User: This 67-residue minibinder is designed against bacterial phosphopantetheine adenylyltransferase.

Target: MKRAVKAIYPGSFDPITNGHIYIAERAASIFDEVRVSVLVNSQKRSTFSVDERCSMAREALSYLPNVTVGHFQGLLVDYLRCEESRVIIRGLRAMSDFEYEFQMALMNRQLAPEIETFFIVTDPQYSYISSSVIRDIFQFGGSVHDVVPPGVFRRLRERFPPQTPQTPQRNPAGEQRKTEGGAP

Starting design: MYEGWTPEQLIGELSEVTYKYHNGLISKEEYEKAVEELRKYMDEELVERVIKSVSEHGIIVFASRER

Predicted starting complex, target first:
Amino acid sequence: MKRAVKAIYPGSFDPITNGHIYIAERAASIFDEVRVSVLVNSQKRSTFSVDERCSMAREALSYLPNVTVGHFQGLLVDYLRCEESRVIIRGLRAMSDFEYEFQMALMNRQLAPEIETFFIVTDPQYSYISSSVIRDIFQFGGSVHDVVPPGVFRRLRERFPPQTPQTPQRNPAGEQRKTEGGAP
Amino acid sequence: MYEGWTPEQLIGELSEVTYKYHNGLISKEEYEKAVEELRKYMDEELVERVIKSVSEHGIIVFASRER
């Protein structure tokens, strides 16, 4: 009797994007089970609550029968042990992500030698997508309809309701919030 | 020879050799030999599922190193 292989796909998913869906889909085609796992960091502010992020992810991934959604706090390797998983899934959008992700995979292996990390290269059509970029584009009045699930789009509208049409006339040059450090 | 390898390690190895073959990093003969050996330790359904996924839907790059 062969043991089922369960994979954990961790992330902030704030919110989940079509790039994340692609990665989860690829993982679900290989592993017997995939648990998409929302990171809870009580010391950081997120745009959406853990419950909202999990709800959006469950709705978006419901068409995949072997995918479930959960959340965790603390060390990823401890979570994998609690979930009886030996596989971490990470997505790569560009080669610049690889050095950081590879270093993290080596650290996780040092902490838990039984754990393997699998990298899935995202579809080129999603290579420019991150949750933070999507949140920013939406708040500036840009369209994100094609890069997020419908349920995510609806919740973005609820969280950031339109106040005035944002016309791209004489806009001040690139006011940006401080960048967030982090990989997908 | 993959005696004692976990299912996770076997999936990783199959993914890696399939990626290498499709990107011209190993020969067809090397690939077929590797897959034949891995089939001794993996369910046929799983082997086909991994090969199909890597070949059709993207590249899975295995980060772990055997030692």

How does the design sit on the target?

Expert: In the binder's first helix, P7 rests against target R3. Binder E8 forms a salt bridge with that arginine and touches target V5, R86 and V87, while binder I11 nestles against target V5, F31 and F118. Binder Y41 and D43 meet target K2.

In the third helix, binder R49 and S53 engage the target around S29 and I30. Binder loop residues H57 and S64 hydrogen-bond to target R26 and E116, respectively. These structures and all binding outcomes are model predictions, so experiments might show something different.

User: Identify the impact on binding strength of I11W, which replaces the isoleucine lying against target V5, F31 and F118.

Expert: Predicted binding strength decreases sharply, and the mutant has no reliable placement on the target. Tryptophan is also hydrophobic, but its double ring is probably too bulky for this patch.

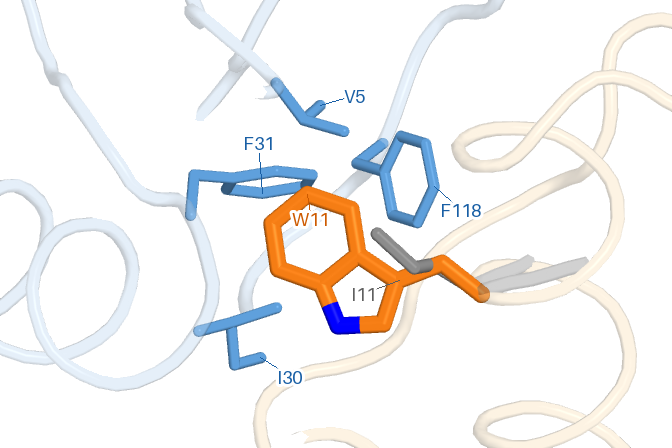
I11W overlaid on the earlier pose near target V5, F31 and F118, with the old side chain gray, the new one orange and target residues blue. These views use one predicted model apiece and draw its polar contacts as dashes; the text follows the consensus of the predictions, so the two can differ.

User: Binder R49 hydrogen-bonds to the backbone of target S29 and I30 and forms a salt bridge with target D32. What does R49G do to the strength of the complex?

Expert: It is predicted to weaken it greatly, leaving no convincing bound arrangement. Glycine has no side chain to make those bonds, and its flexibility may also loosen the third helix.

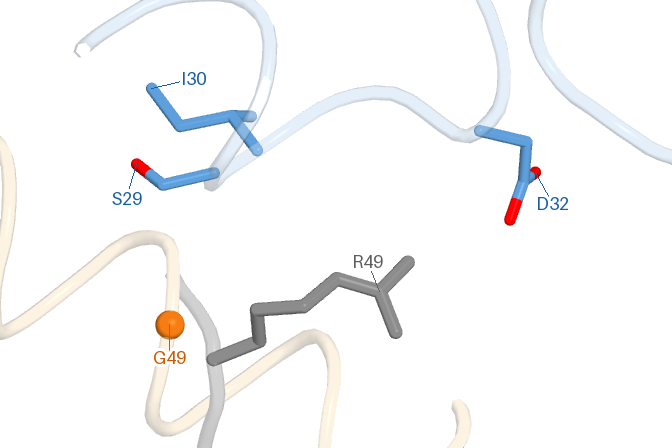
R49G beside target S29, I30 and D32.

User: Does R49F, replacing that same bonded arginine, weaken or strengthen the grip?

Expert: It weakens the modelled grip severely, and the binder's position is again uncertain. Phenylalanine offers bulk without charge or side-chain hydrogen bonds, which suggests that filling the space is not enough.

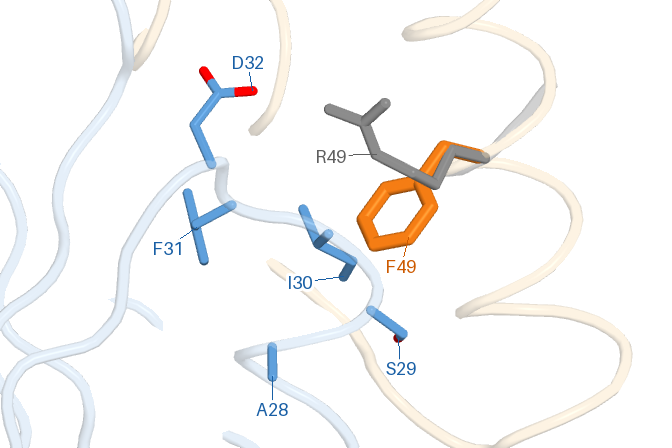
R49F overlaid on the earlier pose near target S29, I30 and D32.

User: Next door, binder V50 only grazes target I30. After V50R, does the design bind more or less avidly?

Expert: Far less avidly, the prediction suggests, with no dependable pose. So light a contact hardly explains the loss, but a long, charged side chain may fit poorly beside the target's isoleucine.

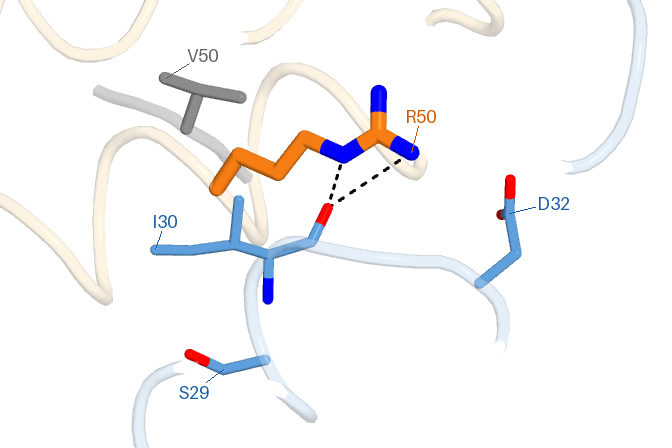
V50R near target S29, I30 and D32.

User: In the binder's loops, D43 touches target K2 and S64 hydrogen-bonds to target E116. Does D43H/S64Q compromise binding relative to the best design so far?

Expert: Yes, predicted binding falls below that of the starting design. H43 keeps no steady contact, while Q64 leans on target R109 and has a backbone hydrogen bond with E116. Losing the touch on target K2 may matter, but the two swaps cannot be judged separately.

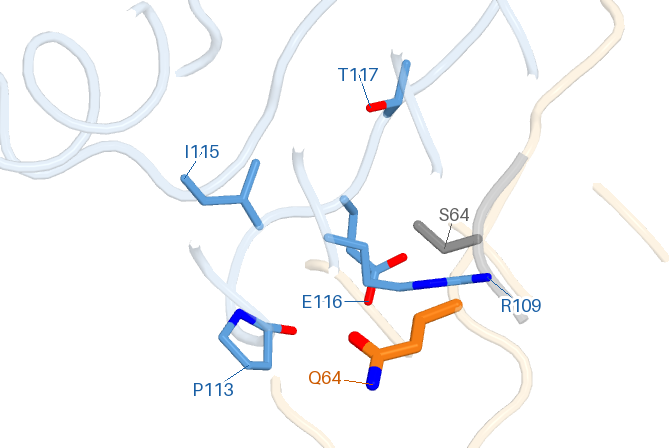
S64Q with target R109, P113 and E116.

User: Identify the impact of R49Q, back at the arginine that engages target S29, I30 and D32.

Expert: Computed binding strength decreases steeply, and no trustworthy pose emerges. Glutamine can donate hydrogen bonds but is shorter and neutral. With glycine and phenylalanine also faring badly, the position seems to need arginine's combination of reach and positive charge.

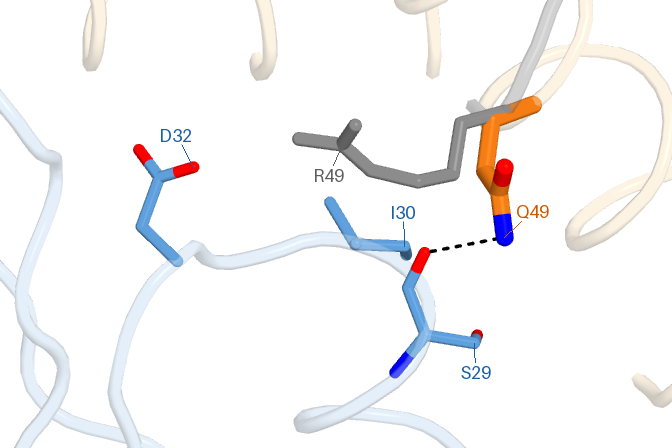
R49Q beside target S29, I30 and D32.

User: Binder S53 hydrogen-bonds to target S29 and touches I30. What does S53V do to the strength of the complex?

Expert: It strengthens the predicted complex, making this mutant the best design so far. V53 gives up the hydrogen bond and settles against target R26 and I30. A nonpolar side chain probably suits the isoleucine and the arginine's hydrocarbon stem better than a hydroxyl does. S53V is carried forward.

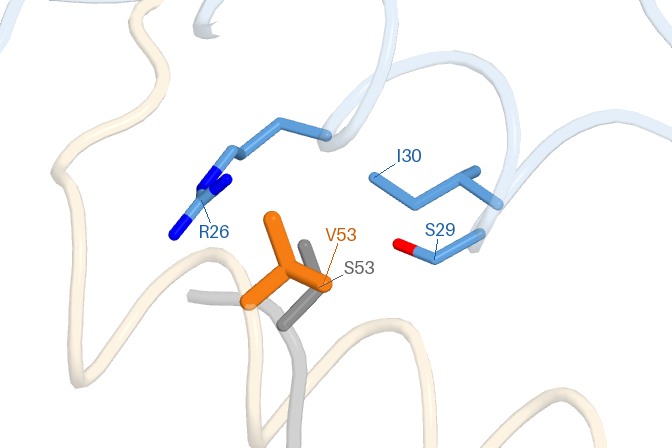
S53V with target R26, S29 and I30.

User: In that design, binder E8 pairs with target R3 and touches V5, R86 and V87, while binder D43 forms a salt bridge with target K2. Does E8D/D43Q weaken or strengthen the grip?

Expert: It is expected to weaken it greatly, and the mutant cannot be placed with confidence. Aspartate keeps the charge at position 8 but shortens its reach, while glutamine removes the charge at 43. Both salt bridges may suffer, though neither swap is isolated.

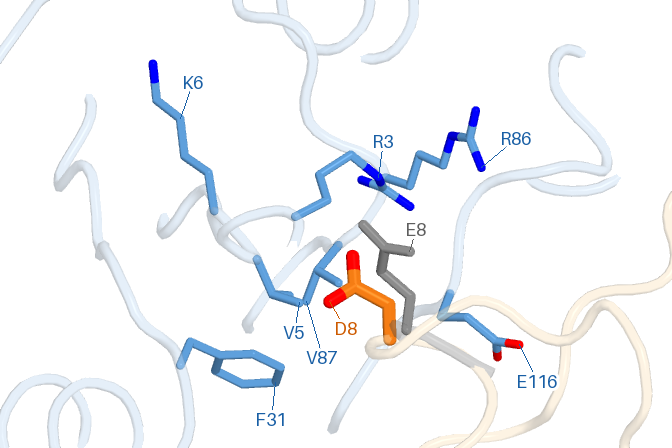
E8D overlaid on the earlier pose near target R3, V5, R86 and V87.

User: E8P/L46I replaces the same glutamate along with a third-helix leucine that brushes target I30. Does this mutant bind more or less avidly?

Expert: Much less avidly in the prediction, with no credible docking arrangement. Proline cannot pair with target R3 and may distort the first helix. The branched isoleucine could also disturb the third helix, so the cause remains open.

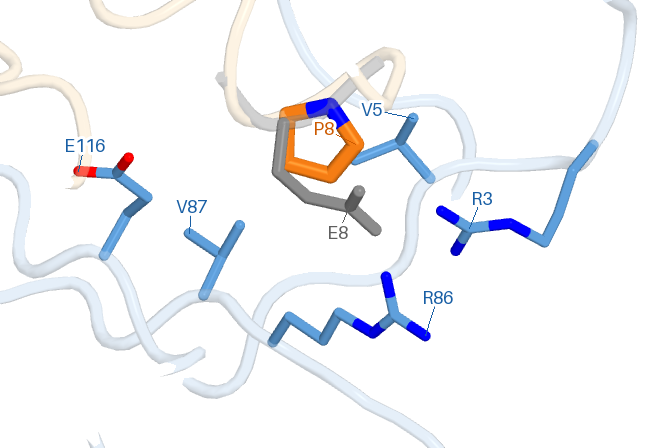
E8P overlaid on the earlier pose near target R3, V5, R86 and V87.

User: On the binder's strand, F62 lies against target F102, A105, L106 and R109, and its backbone bonds to that of target T117. Does F62G compromise binding?

Expert: No, its predicted binding roughly matches the best design so far. G62 loses the side-chain packing but retains the backbone bond, suggesting that strand pairing matters more here than the ring. The swap is not kept.

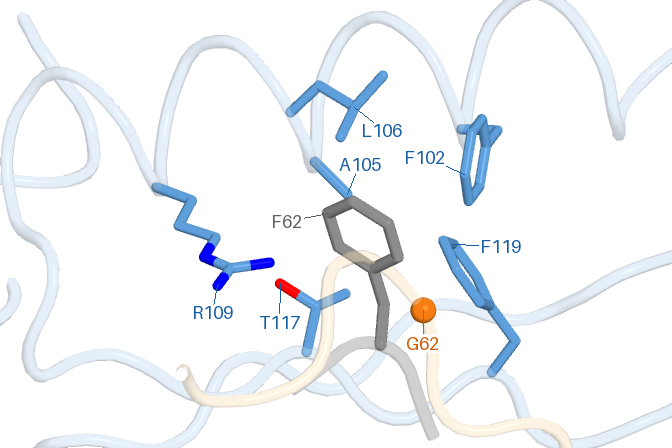
F62G with target F102, A105, L106, R109 and T117.

User: Just past the strand, binder A63 has a backbone hydrogen bond to target R109. Identify the impact of A63F.

Expert: Modelled binding strength is essentially unaffected. F63 rests on target E116 and the bond to R109 is gone, perhaps an even trade. Alanine stays.

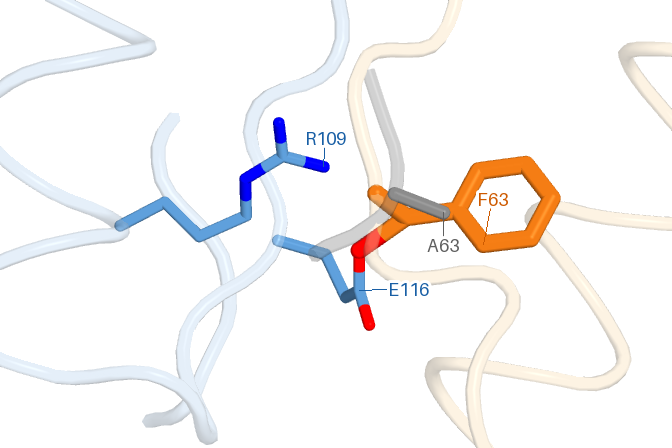
A63F near target R109 and E116.

User: In the best design so far, first-helix P7 touches target M1 and V5. What does P7L do to the strength of the complex?

Expert: It weakens it, by prediction. L7 contacts target R3 and V5, binder R49 regains a salt bridge with target D32, and binder V53 picks up target S29. These contacts do not explain the decline. Proline's rigidity may help shape the start of the helix.

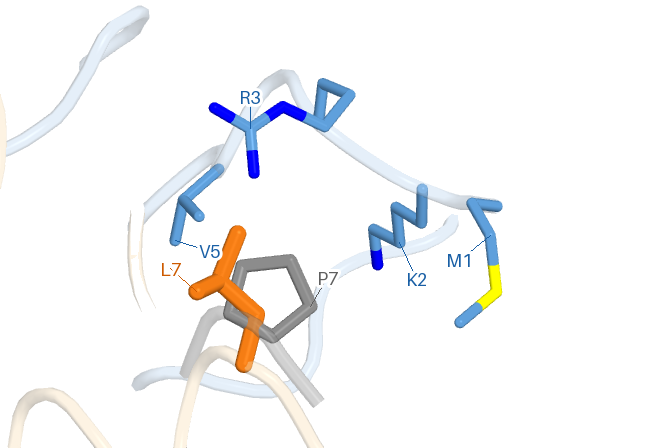
P7L with target M1, K2, R3 and V5.

User: Binder G12, in the first helix, scarcely reaches target F118, while binder F62 covers target F102, A105, L106 and R109. Does G12A/F62L weaken or strengthen the grip?

Expert: It strengthens the predicted grip, and both swaps join S53V in the best design so far. A12 fits against target E116 and F118. L62 keeps target F102, A105 and L106 and the T117 backbone bond, and binder I60 gains packing against target F119.

Alanine may fill a small gap and steady the helix, while leucine appears sufficient for the hydrophobic patch. Neither can be credited alone.

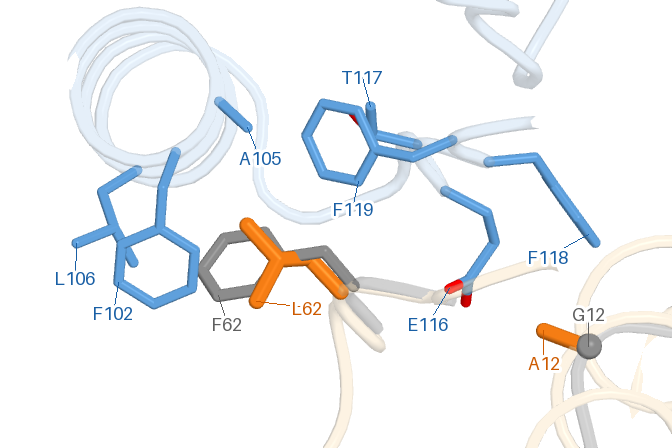
G12A/F62L with target F102, A105, L106, E116 and F118.

User: Strand residue I60 now meets target F119 through both its side chain and a backbone hydrogen bond. After I60M, does the design bind more or less avidly?

Expert: Apparently neither, as computed binding looks unchanged. M60 keeps both interactions and also reaches target F98. Methionine's greater flexibility may offset the added contact, and isoleucine is retained.

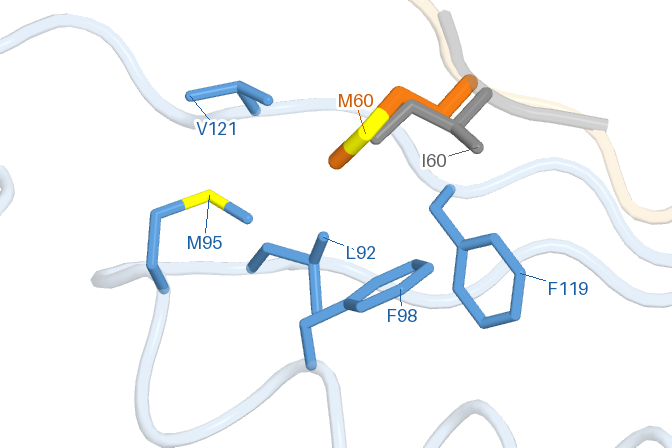
I60M with target M95, F98 and F119.

User: In the loop before the strand, binder G58 bonds backbone to backbone with target V121. Does G58D compromise binding?

Expert: No, it is a predicted improvement, and it becomes part of the best design so far. D58 keeps the bond and adds packing against target V121, although binder V50 loses touch with target I30. No salt bridge appears, so the benefit may come from the packing or a less floppy loop.

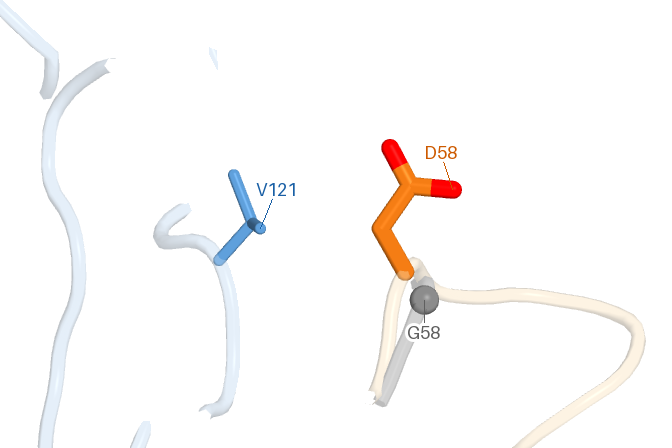
G58D beside target V121.

User: With D58 in place, binder I60 touches target F98 and F119 and keeps its backbone bond. Identify the impact of I60M in this setting.

Expert: Predicted binding strength decreases. M60 has the same partners, but binder P7 loses its packing against target V5, and binder S64 against target E114. Since isoleucine already reaches target F98, methionine may now add flexibility without adding contact, and perhaps shifts the binder. A swap that is neutral in one design can be costly in another.

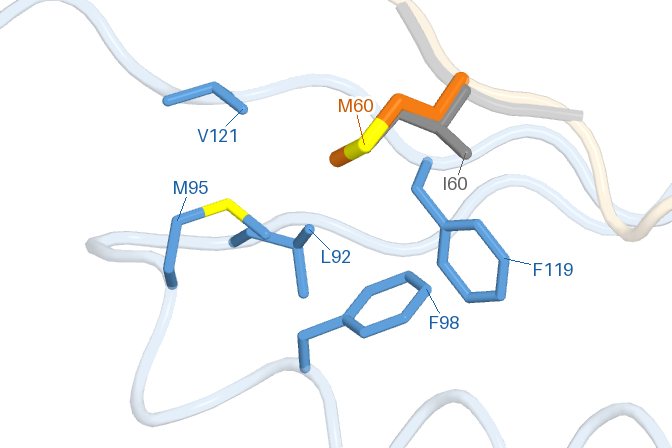
I60M near target F98, F119 and V121.

User: Binder E8 still pairs with target R3 and touches V5, R86 and V87, and S15, along the same helix, skims target F118. What does E8A/S15A do to the strength of the complex?

Expert: It weakens the modelled complex greatly. A8 has no salt bridge and only brushes target V5, R86, V87 and E116, while A15 still skims F118. That points toward the missing glutamate, though S15A could contribute.

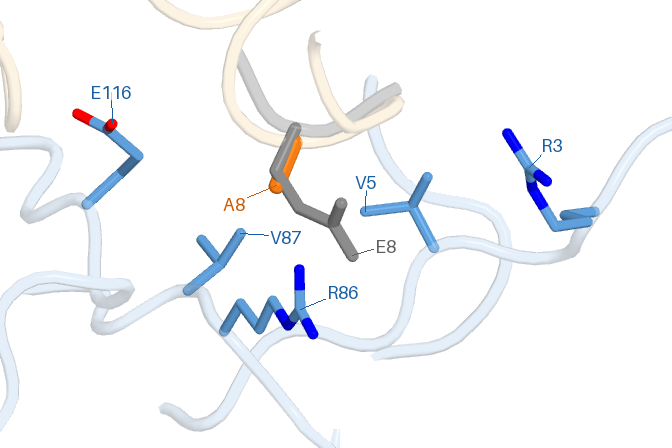
E8A with target R3, V5, R86, V87 and E116.

User: E8A/E66D removes that glutamate's link to target R3 and shortens binder loop residue E66, which touches target P113 and the like-charged E114. Does it weaken or strengthen the grip?

Expert: It weakens the expected grip severely. A8 again makes only glancing contacts, D66 has no steady partner, and binder P7 loses target R3. Every mutant that replaces E8 fares far worse, which implicates that residue, although each also carries a second swap.

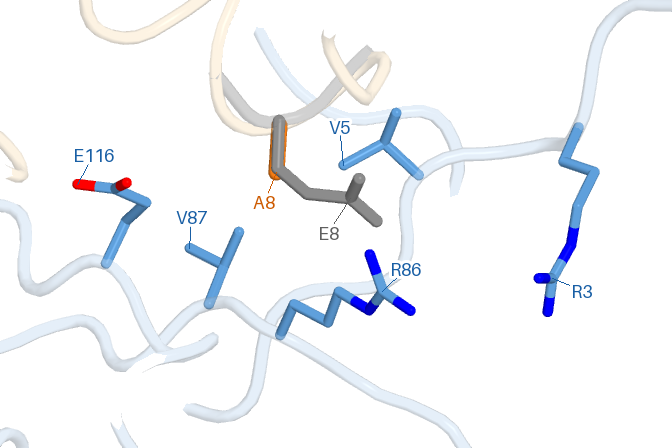
E8A near target R3, V5, R86 and V87.

User: Which design is best overall, and what does this target want from a binder?

Expert: The best carries G12A/S53V/G58D/F62L. It is predicted to bind far better than the starting design, with a confidently modelled interface.

Final design: MYEGWTPEQLIAELSEVTYKYHNGLISKEEYEKAVEELRKYMDEELVERVIKVVSEHDIIVLASRER

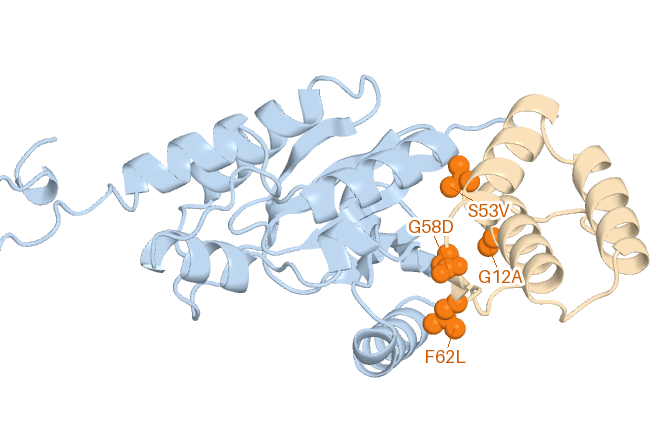
The whole final complex, with the target pale blue, the binder pale orange and the side chains changed from the start as orange spheres.

In the binder's first helix, the predictions favor proline at 7, glutamate at 8 to reach target R3, and isoleucine at 11 against target V5, F31 and F118. In the third helix, they favor arginine at 49, which bonds to the backbone of target S29 in the final design, and a small nonpolar valine at 53 against target R26 and I30.

They also favor backbone pairing of binder positions 58, 60 and 62 with target V121, F119 and T117. Aspartate suits 58, with isoleucine preferred at 60 alongside it. Position 62 needs no aromatic ring, and leucine there does well together with alanine at 12.

The predictions argue against tryptophan at 11, arginine at 50, leucine at 7 and the D43H/S64Q pair, and most consistently against giving up the long, charged side chains of binder E8 and R49.